# A helical minibinder for a bacterial nucleotidyltransferase domain

The target is a bacterial polymerase beta nucleotidyltransferase domain-containing protein.

Target sequence: MENKYINKLKEYILDFLENEEVKVFLFGSRAKGDNAPTSDVDIGLLPHKNGTFDRSKVSLLKEKIEDLNIPYKVEIVTFDETSNDFKKFAMKDIVIWKN

Starting binder: SLREEAKRSILFLRKNIDKIKNSHLRAEVRVLLGAVVEMVKKMDPKNEEDIKGATYEIYLIAKAAAEGASDEEFKKRISILARYLYEISTN

Co-folded model of the target and the binder:
Amino acid sequence: MENKYINKLKEYILDFLENEEVKVFLFGSRAKGDNAPTSDVDIGLLPHKNGTFDRSKVSLLKEKIEDLNIPYKVEIVTFDETSNDFKKFAMKDIVIWKN
Amino acid sequence: SLREEAKRSILFLRKNIDKIKNSHLRAEVRVLLGAVVEMVKKMDPKNEEDIKGATYEIYLIAKAAAEGASDEEFKKRISILARYLYEISTN
């Protein structure tokens, strides 16, 4: 069961990106379930192969999230800009929020 | 020794991870450090072949992160860790 702050973050991100063709998922320790209560929240963004995605929204999203008073550090990572080896490794244990 | 250098590199990266300005590199280093901790916890002579395969996968992440690092100290520390992981994977 996700805590209320993670649910708040999820709802905000999905609303903010609702018209974007991008996969949104939780990765890292919280997705694996081996996190500390205060662990960072790692959010992955993976644009659809043939879709459109306004990348300027990534910077704006990061700014807007600061106003949500989430008591954890939130990291937004654009996975198409990461190495293939990192992508393969990190995506083994994800929680999909948006396809 | 390479092992001792790797330990110091891990400690340096953990202590300084928030100073990494590039968010992609910071995420790569965070995942790398987590993977190394899990590898150490799961080390067991019975699982030698599986450990070597998993360690090689982690080495590839470390190698890519070192190649992407522009800061000389971070590049050095990630490279030392990559070299250690390579040695374990090929022992």

All structures and effects on binding described here are computed predictions, not laboratory measurements.

## Helices 2 and 3 and the target's phenylalanines

The first candidate makes two changes in binder helix 2, Glu28→Arg and Val31→Ile, and the result is a large predicted loss. In the starting design both residues rest on the target's Phe86, and Val31 also meets Phe89. The candidate has no reliable docked arrangement, so the effects of charge reversal and added bulk cannot be separated.

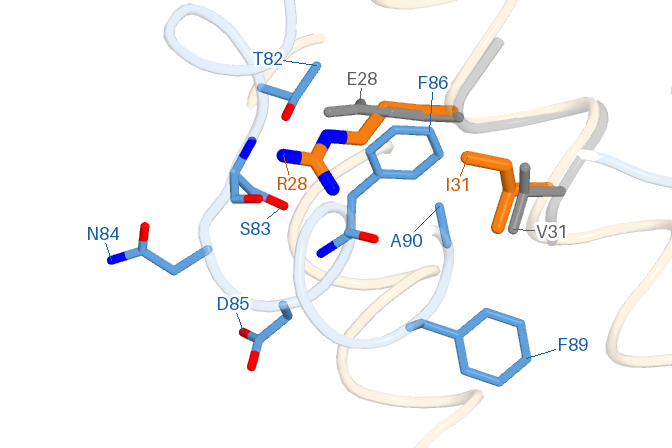
Glu28→Arg and Val31→Ile, laid onto the starting pose near target Phe86 and Phe89, with old side chains gray, new ones orange and target residues blue. In every panel, a dashed line is a polar contact in that particular model; the text counts only contacts that most of the models share.

Ile61→Val, in helix 3, is predicted to improve binding. Isoleucine touches the target's Phe89, while the shorter valine meets both Phe86 and Phe89. The binder's Val31 also gains target Phe27, and its Ile58 gains Phe89, suggesting that removing a methyl group lets the surfaces settle together. This candidate becomes the parent, the best design so far and the basis for further changes.

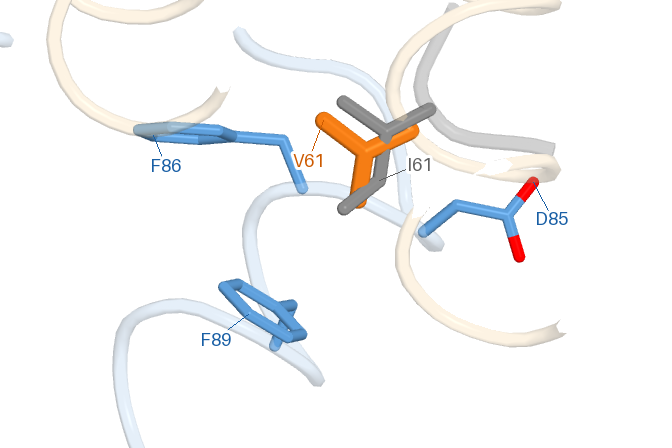
Ile61→Val beside target Asp85, Phe86 and Phe89.

His24→Gln with Tyr56→Lys leaves predicted binding about level, and the parent stays. Glutamine, in helix 2, preserves hydrogen bonds to the target's Thr78 and Glu81, though the bond to the Thr78 backbone goes. Position 56, in helix 3, makes no lasting contact with either side chain.

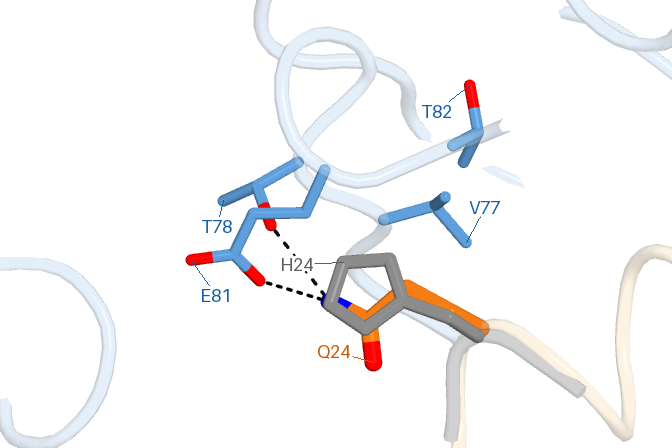
His24→Gln beside target Val77, Thr78, Glu81 and Thr82.

Val31→Ala is strongly disfavored by the calculation. The parent's valine lies against the target's Phe27, Phe86 and Phe89, and with alanine the model cannot place the binder with confidence. A lone methyl group is probably too small to fill the space among these rings.

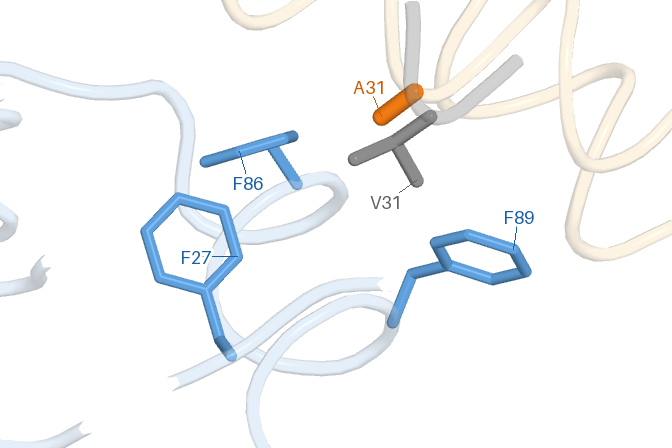
Val31→Ala among target Phe27, Phe86 and Phe89.

Glu57→Arg, in helix 3, comes out behind in the prediction. A salt bridge with the target's Lys92 gives way to two neighboring positive charges, whose repulsion is the likely cost. Glutamate stays.

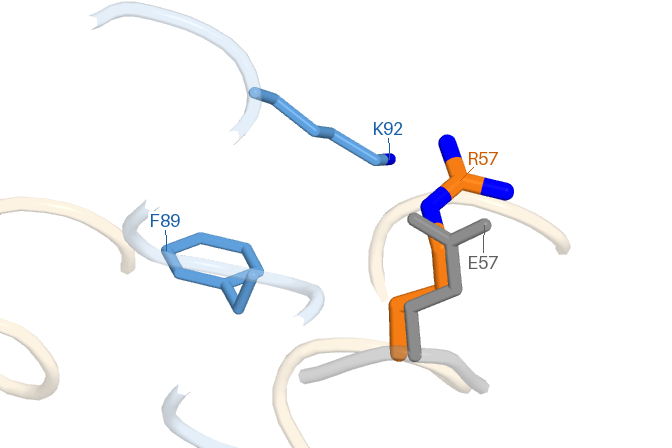
Glu57→Arg near target Phe89 and Lys92.

## Helix 2 along the target's strand

Combining Asp18→Glu, His24→Gln and Arg26→Asp is predicted to diminish binding sharply, and no dependable complex emerges. In the parent, Asp18 of helix 1 pairs with the target's Lys73, and Arg26 of helix 2 with Glu75. Since glutamine at 24 was tolerated earlier, a plausible culprit is the new aspartate facing acidic Glu75, though it is not tested alone.

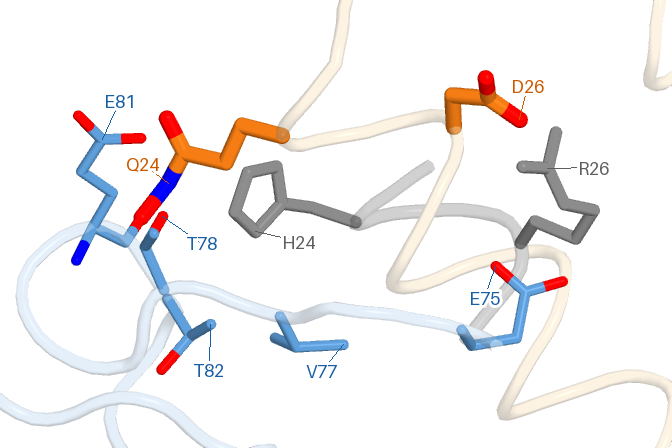
His24→Gln and Arg26→Asp near target Glu75, Thr78 and Glu81.

Arg26→Asp with Glu28→Arg also brings a large predicted loss. The pair removes the salt bridge to target Glu75 and sets a long cation where glutamate lay against Phe86. The binder's placement becomes uncertain, and either change could be responsible.

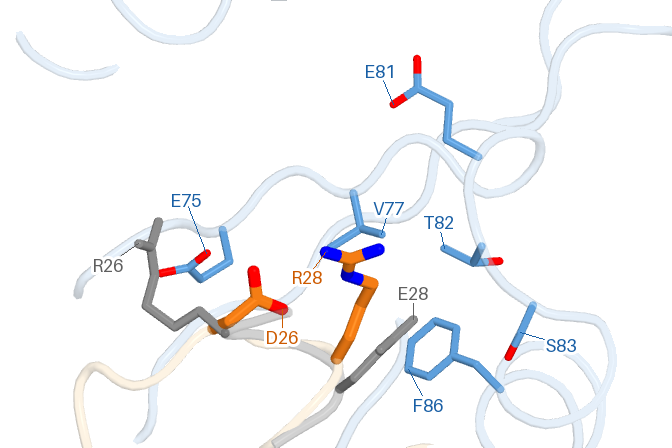
Arg26→Asp and Glu28→Arg near target Glu75 and Phe86.

The candidate with Ala27→Leu and Glu28→Pro falls far behind in the prediction, again without a trustworthy pose. The parent's Ala27 only grazes the target's Val77 and Phe86. Leucine may crowd that spot, while proline, lacking a backbone hydrogen-bond donor, may distort helix 2.

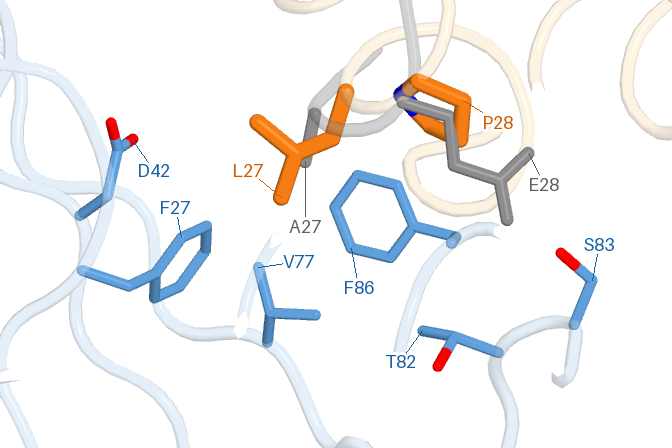
Ala27→Leu and Glu28→Pro near target Phe27, Val77 and Phe86.

Asp18→Gln, Arg26→Tyr and Glu28→Met together yield a predicted gain. The salt bridges from positions 18 and 26 disappear, but methionine extends the contact at 28 from the target's Phe86 to Val77 and Thr82. A flexible, nonpolar chain plausibly suits this surface better than a carboxylate, although the three changes share the result.

The binder also shifts, bringing its Leu32 onto target Phe86 and Phe89 and its Lys42 into a salt bridge with Asp34, while its Arg30 releases target Asp42. All three changes pass into the new parent.

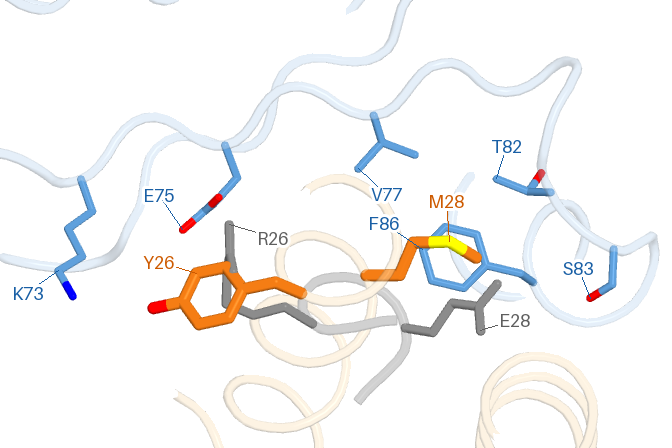
Arg26→Tyr and Glu28→Met beside target Lys73, Glu75, Val77, Thr82 and Phe86.

## Helix 4 and its neighbors in helix 2

Ser79→Gly with Thr90→Arg, both in helix 4, is predicted to impair binding. Glycine cannot make serine's hydrogen bond to the target's Asp85, and arginine only brushes Lys92, against which threonine was seated. The binder's Lys42 also loses its salt bridge. Any of these losses may contribute.

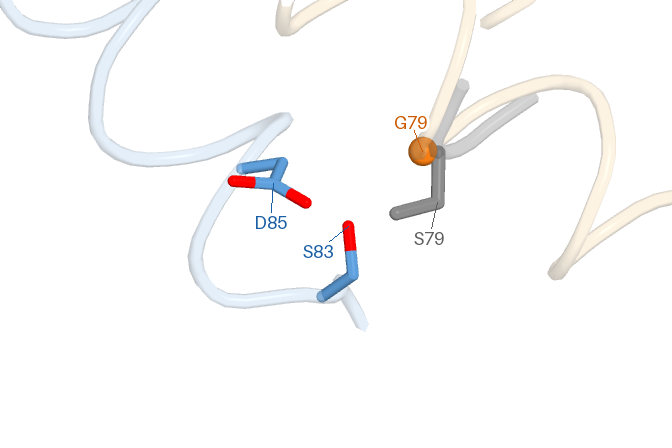
Ser79→Gly near target Ser83 and Asp85.

Met28→Val with Ile78→Phe produces a large predicted loss. Valine keeps the target's Phe86 but no longer reaches Val77 or Thr82, and phenylalanine gives up the slight contact that isoleucine had with Phe86. The binder moves, and its Arg30 parts from target Glu75. Shortening residue 28 may explain this, but the added ring could matter too.

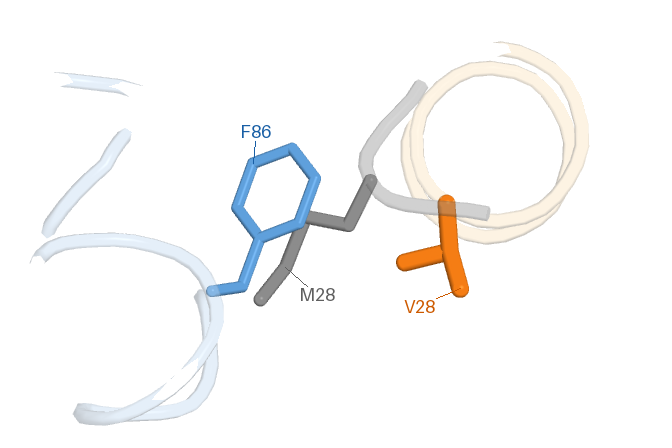
Met28→Val near target Phe86, with the parent laid onto the new pose.

Tyr26→Trp, Val31→Tyr and Ala82→Val are heavily disfavored by the calculation. Yet tryptophan settles on the target's Glu75, tyrosine spreads from Phe27 and Phe86 to Gly28, Phe89 and Ala90, and valine keeps alanine's partners. Meanwhile the binder's Lys42 and Ser79 lose their polar links. The extra bulk may disturb the fit, so more contact need not mean a better interface.

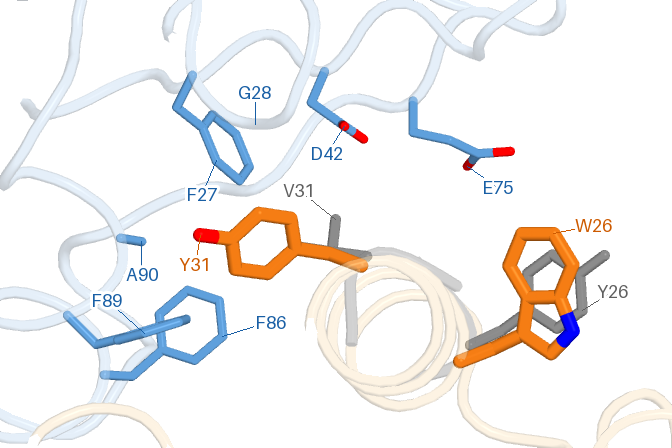
Tyr26→Trp and Val31→Tyr near target Phe27, Glu75, Phe86 and Phe89.

Ala82→Phe alone is predicted to diminish binding severely. Alanine sits against the target's Asp85 and Phe86, and with phenylalanine no convincing complex forms. Helix 4 apparently runs too close to the target here to admit a ring.

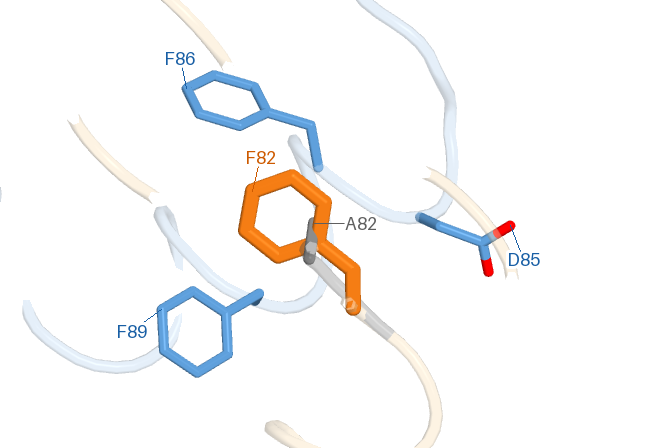
Ala82→Phe against target Asp85, Phe86 and Phe89.

## The polar rim and the hydrophobic center

Tyr26→Arg with Gly34→Asn, both in helix 2, is predicted to boost binding. Tyrosine only skimmed the target's Lys73 and Glu75, and the restored arginine finds no stable partner. Asparagine, however, forms a hydrogen bond to target Asp40 where glycine had no contact, while the binder's Arg30 loses its salt bridge to that aspartate. The new bond may help, though neither change is isolated. Both are carried forward.

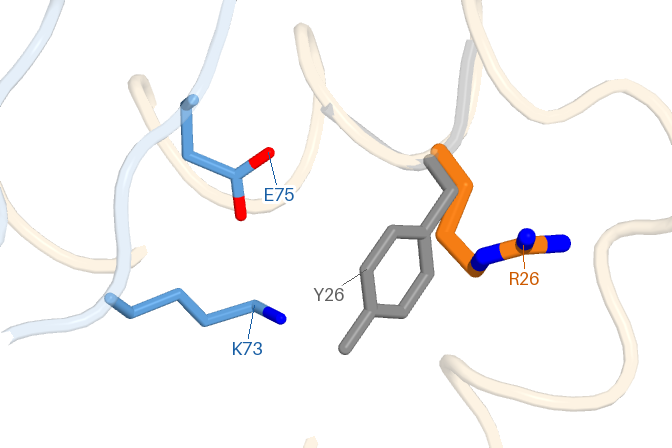
Tyr26→Arg near target Lys73 and Glu75.

His24→Thr gives a predicted loss. Histidine lies on the target's Val77 and hydrogen-bonds to Thr78, including its backbone, whereas threonine bonds only to Glu81. The binder's Met28 also loses target Val77, and its Arg30 loses the salt bridge to Glu75. Threonine seems too short to hold this end of helix 2 against the strand.

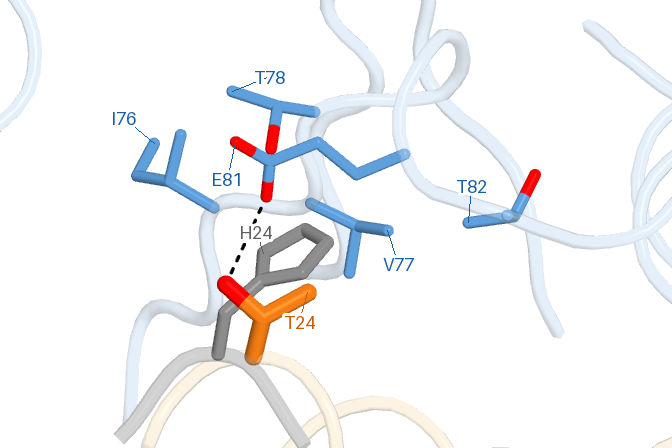
His24→Thr beside target Val77, Thr78 and Glu81.

Leu85→Ala, in helix 4, makes no clear difference to predicted binding. Alanine still meets the target's Phe89, and the binder's Ser89 joins it there, perhaps compensating for the lost bulk. The parent keeps leucine.

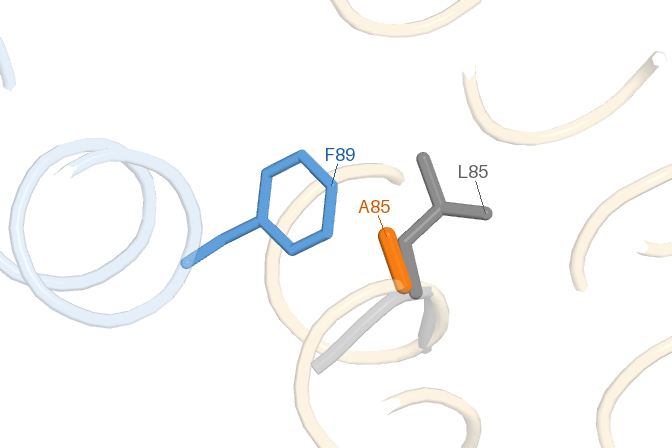
Leu85→Ala beside target Phe89.

With Arg30→Ala, Leu32→Pro and Ile78→Met, the predicted loss is large and the docking unresolved. The parent's Arg30 forms a salt bridge with the target's Glu75, Leu32 covers Phe86 and Phe89, and Ile78 lightly touches Phe86. Removing the charge and placing proline within helix 2 are both plausible causes.

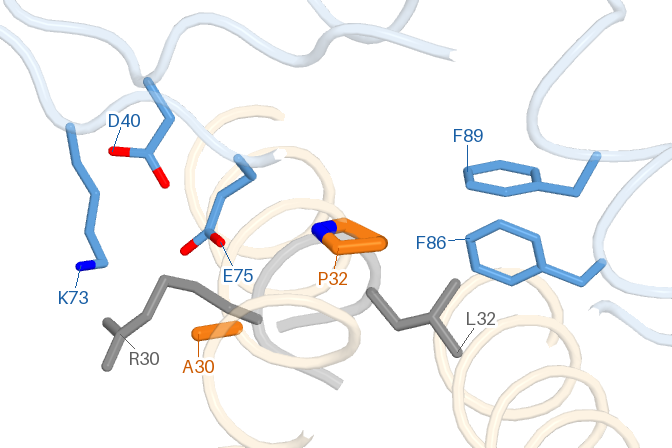
Arg30→Ala and Leu32→Pro, laid onto the parent's pose near target Asp40, Glu75, Phe86 and Phe89.

Met28→Glu, a return to the starting residue, comes out far behind in the prediction. Glutamate retains the target's Phe86 but loses Val77 and Thr82, and the binder shifts, taking its Leu32 off Phe86. A regained salt bridge from binder Arg26 to target Glu75 does not make up the difference. This single change isolates the value of methionine and suggests that it contributed to the earlier three-change gain.

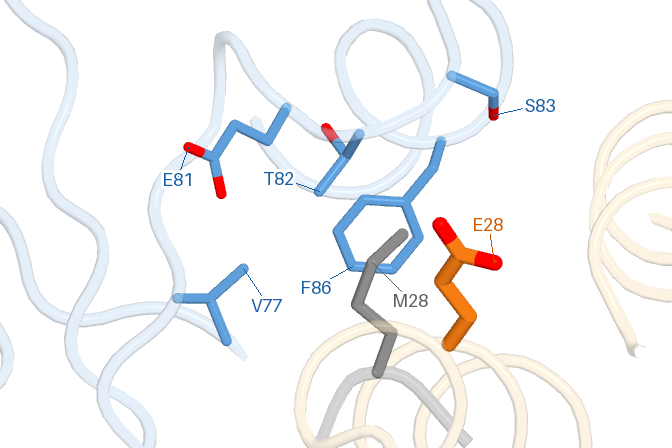
Met28→Glu near target Val77, Thr82 and Phe86.

His24→Gln with Leu32→Ser is favored by the calculation and replaces the parent. Glutamine keeps histidine's contact with the target's Val77 and its hydrogen bonds to Thr78, while serine largely withdraws from Phe86 and Phe89. The binder's Arg30 moves away from positively charged target Lys73 and regains a salt bridge with Asp40, although its Arg26 now approaches that lysine. The rearrangement may help, but the contacts do not clearly explain the gain or assign it to either change.

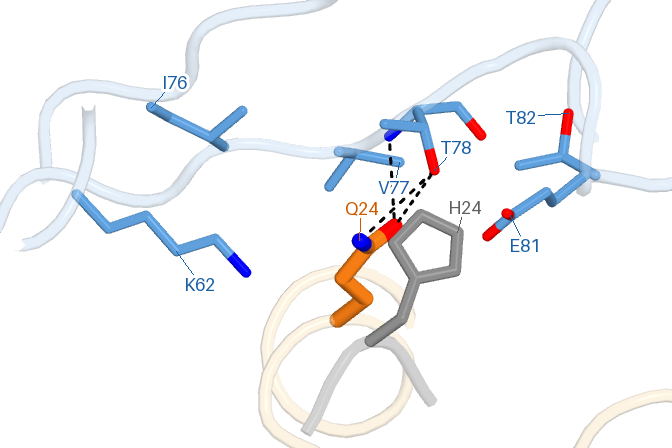
His24→Gln beside target Val77, Thr78 and Glu81.

## The interface as a whole

That candidate is the best overall, with a confidently modelled interface and a large predicted gain over the start. It carries Asp18→Gln, His24→Gln, Glu28→Met, Leu32→Ser, Gly34→Asn and Ile61→Val, with arginine back at position 26.

Final binder: SLREEAKRSILFLRKNIQKIKNSQLRAMVRVSLNAVVEMVKKMDPKNEEDIKGATYEIYLVAKAAAEGASDEEFKKRISILARYLYEISTN

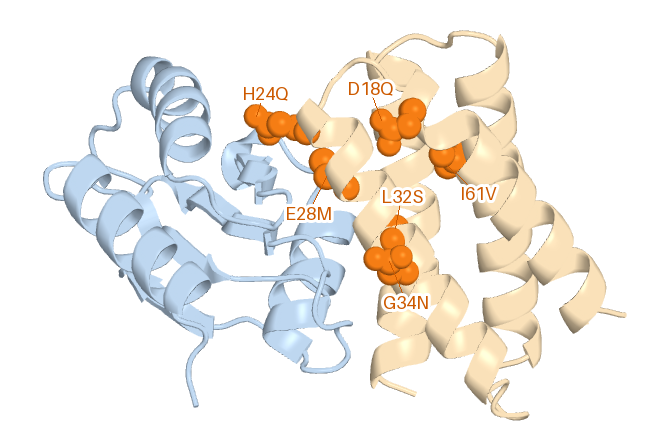
The final complex, with the target pale blue, the binder pale orange and side chains that differ from the start as orange spheres.

The predictions favor closely fitted nonpolar side chains from binder helices 2 and 4 over the target's Phe27, Phe86 and Phe89. Position 28 does best with methionine, long enough to span target Val77, Thr82 and Phe86. Position 31 suits valine, and position 82 a small residue such as alanine. Valine is preferred to isoleucine at 61, while leucine appears dispensable at 32 and 85.

Around this center, the calculation favors glutamine or histidine at binder position 24, able to hydrogen-bond to target Thr78. In the final model, the binder's Arg30 pairs with target Asp40 and Asp42, and its Ser79 and Arg83 engage Asp85, although these contacts are not tested singly.

The changes to avoid, by these predictions, are alanine at binder position 31, glutamate at 28, threonine at 24, a bulky ring at 82 and arginine at 57 near the target's Lys92. Prolines in helix 2, aspartate at 26, arginine at 28 and larger residues at 31 are also suspect, though they appear only in combination with other changes.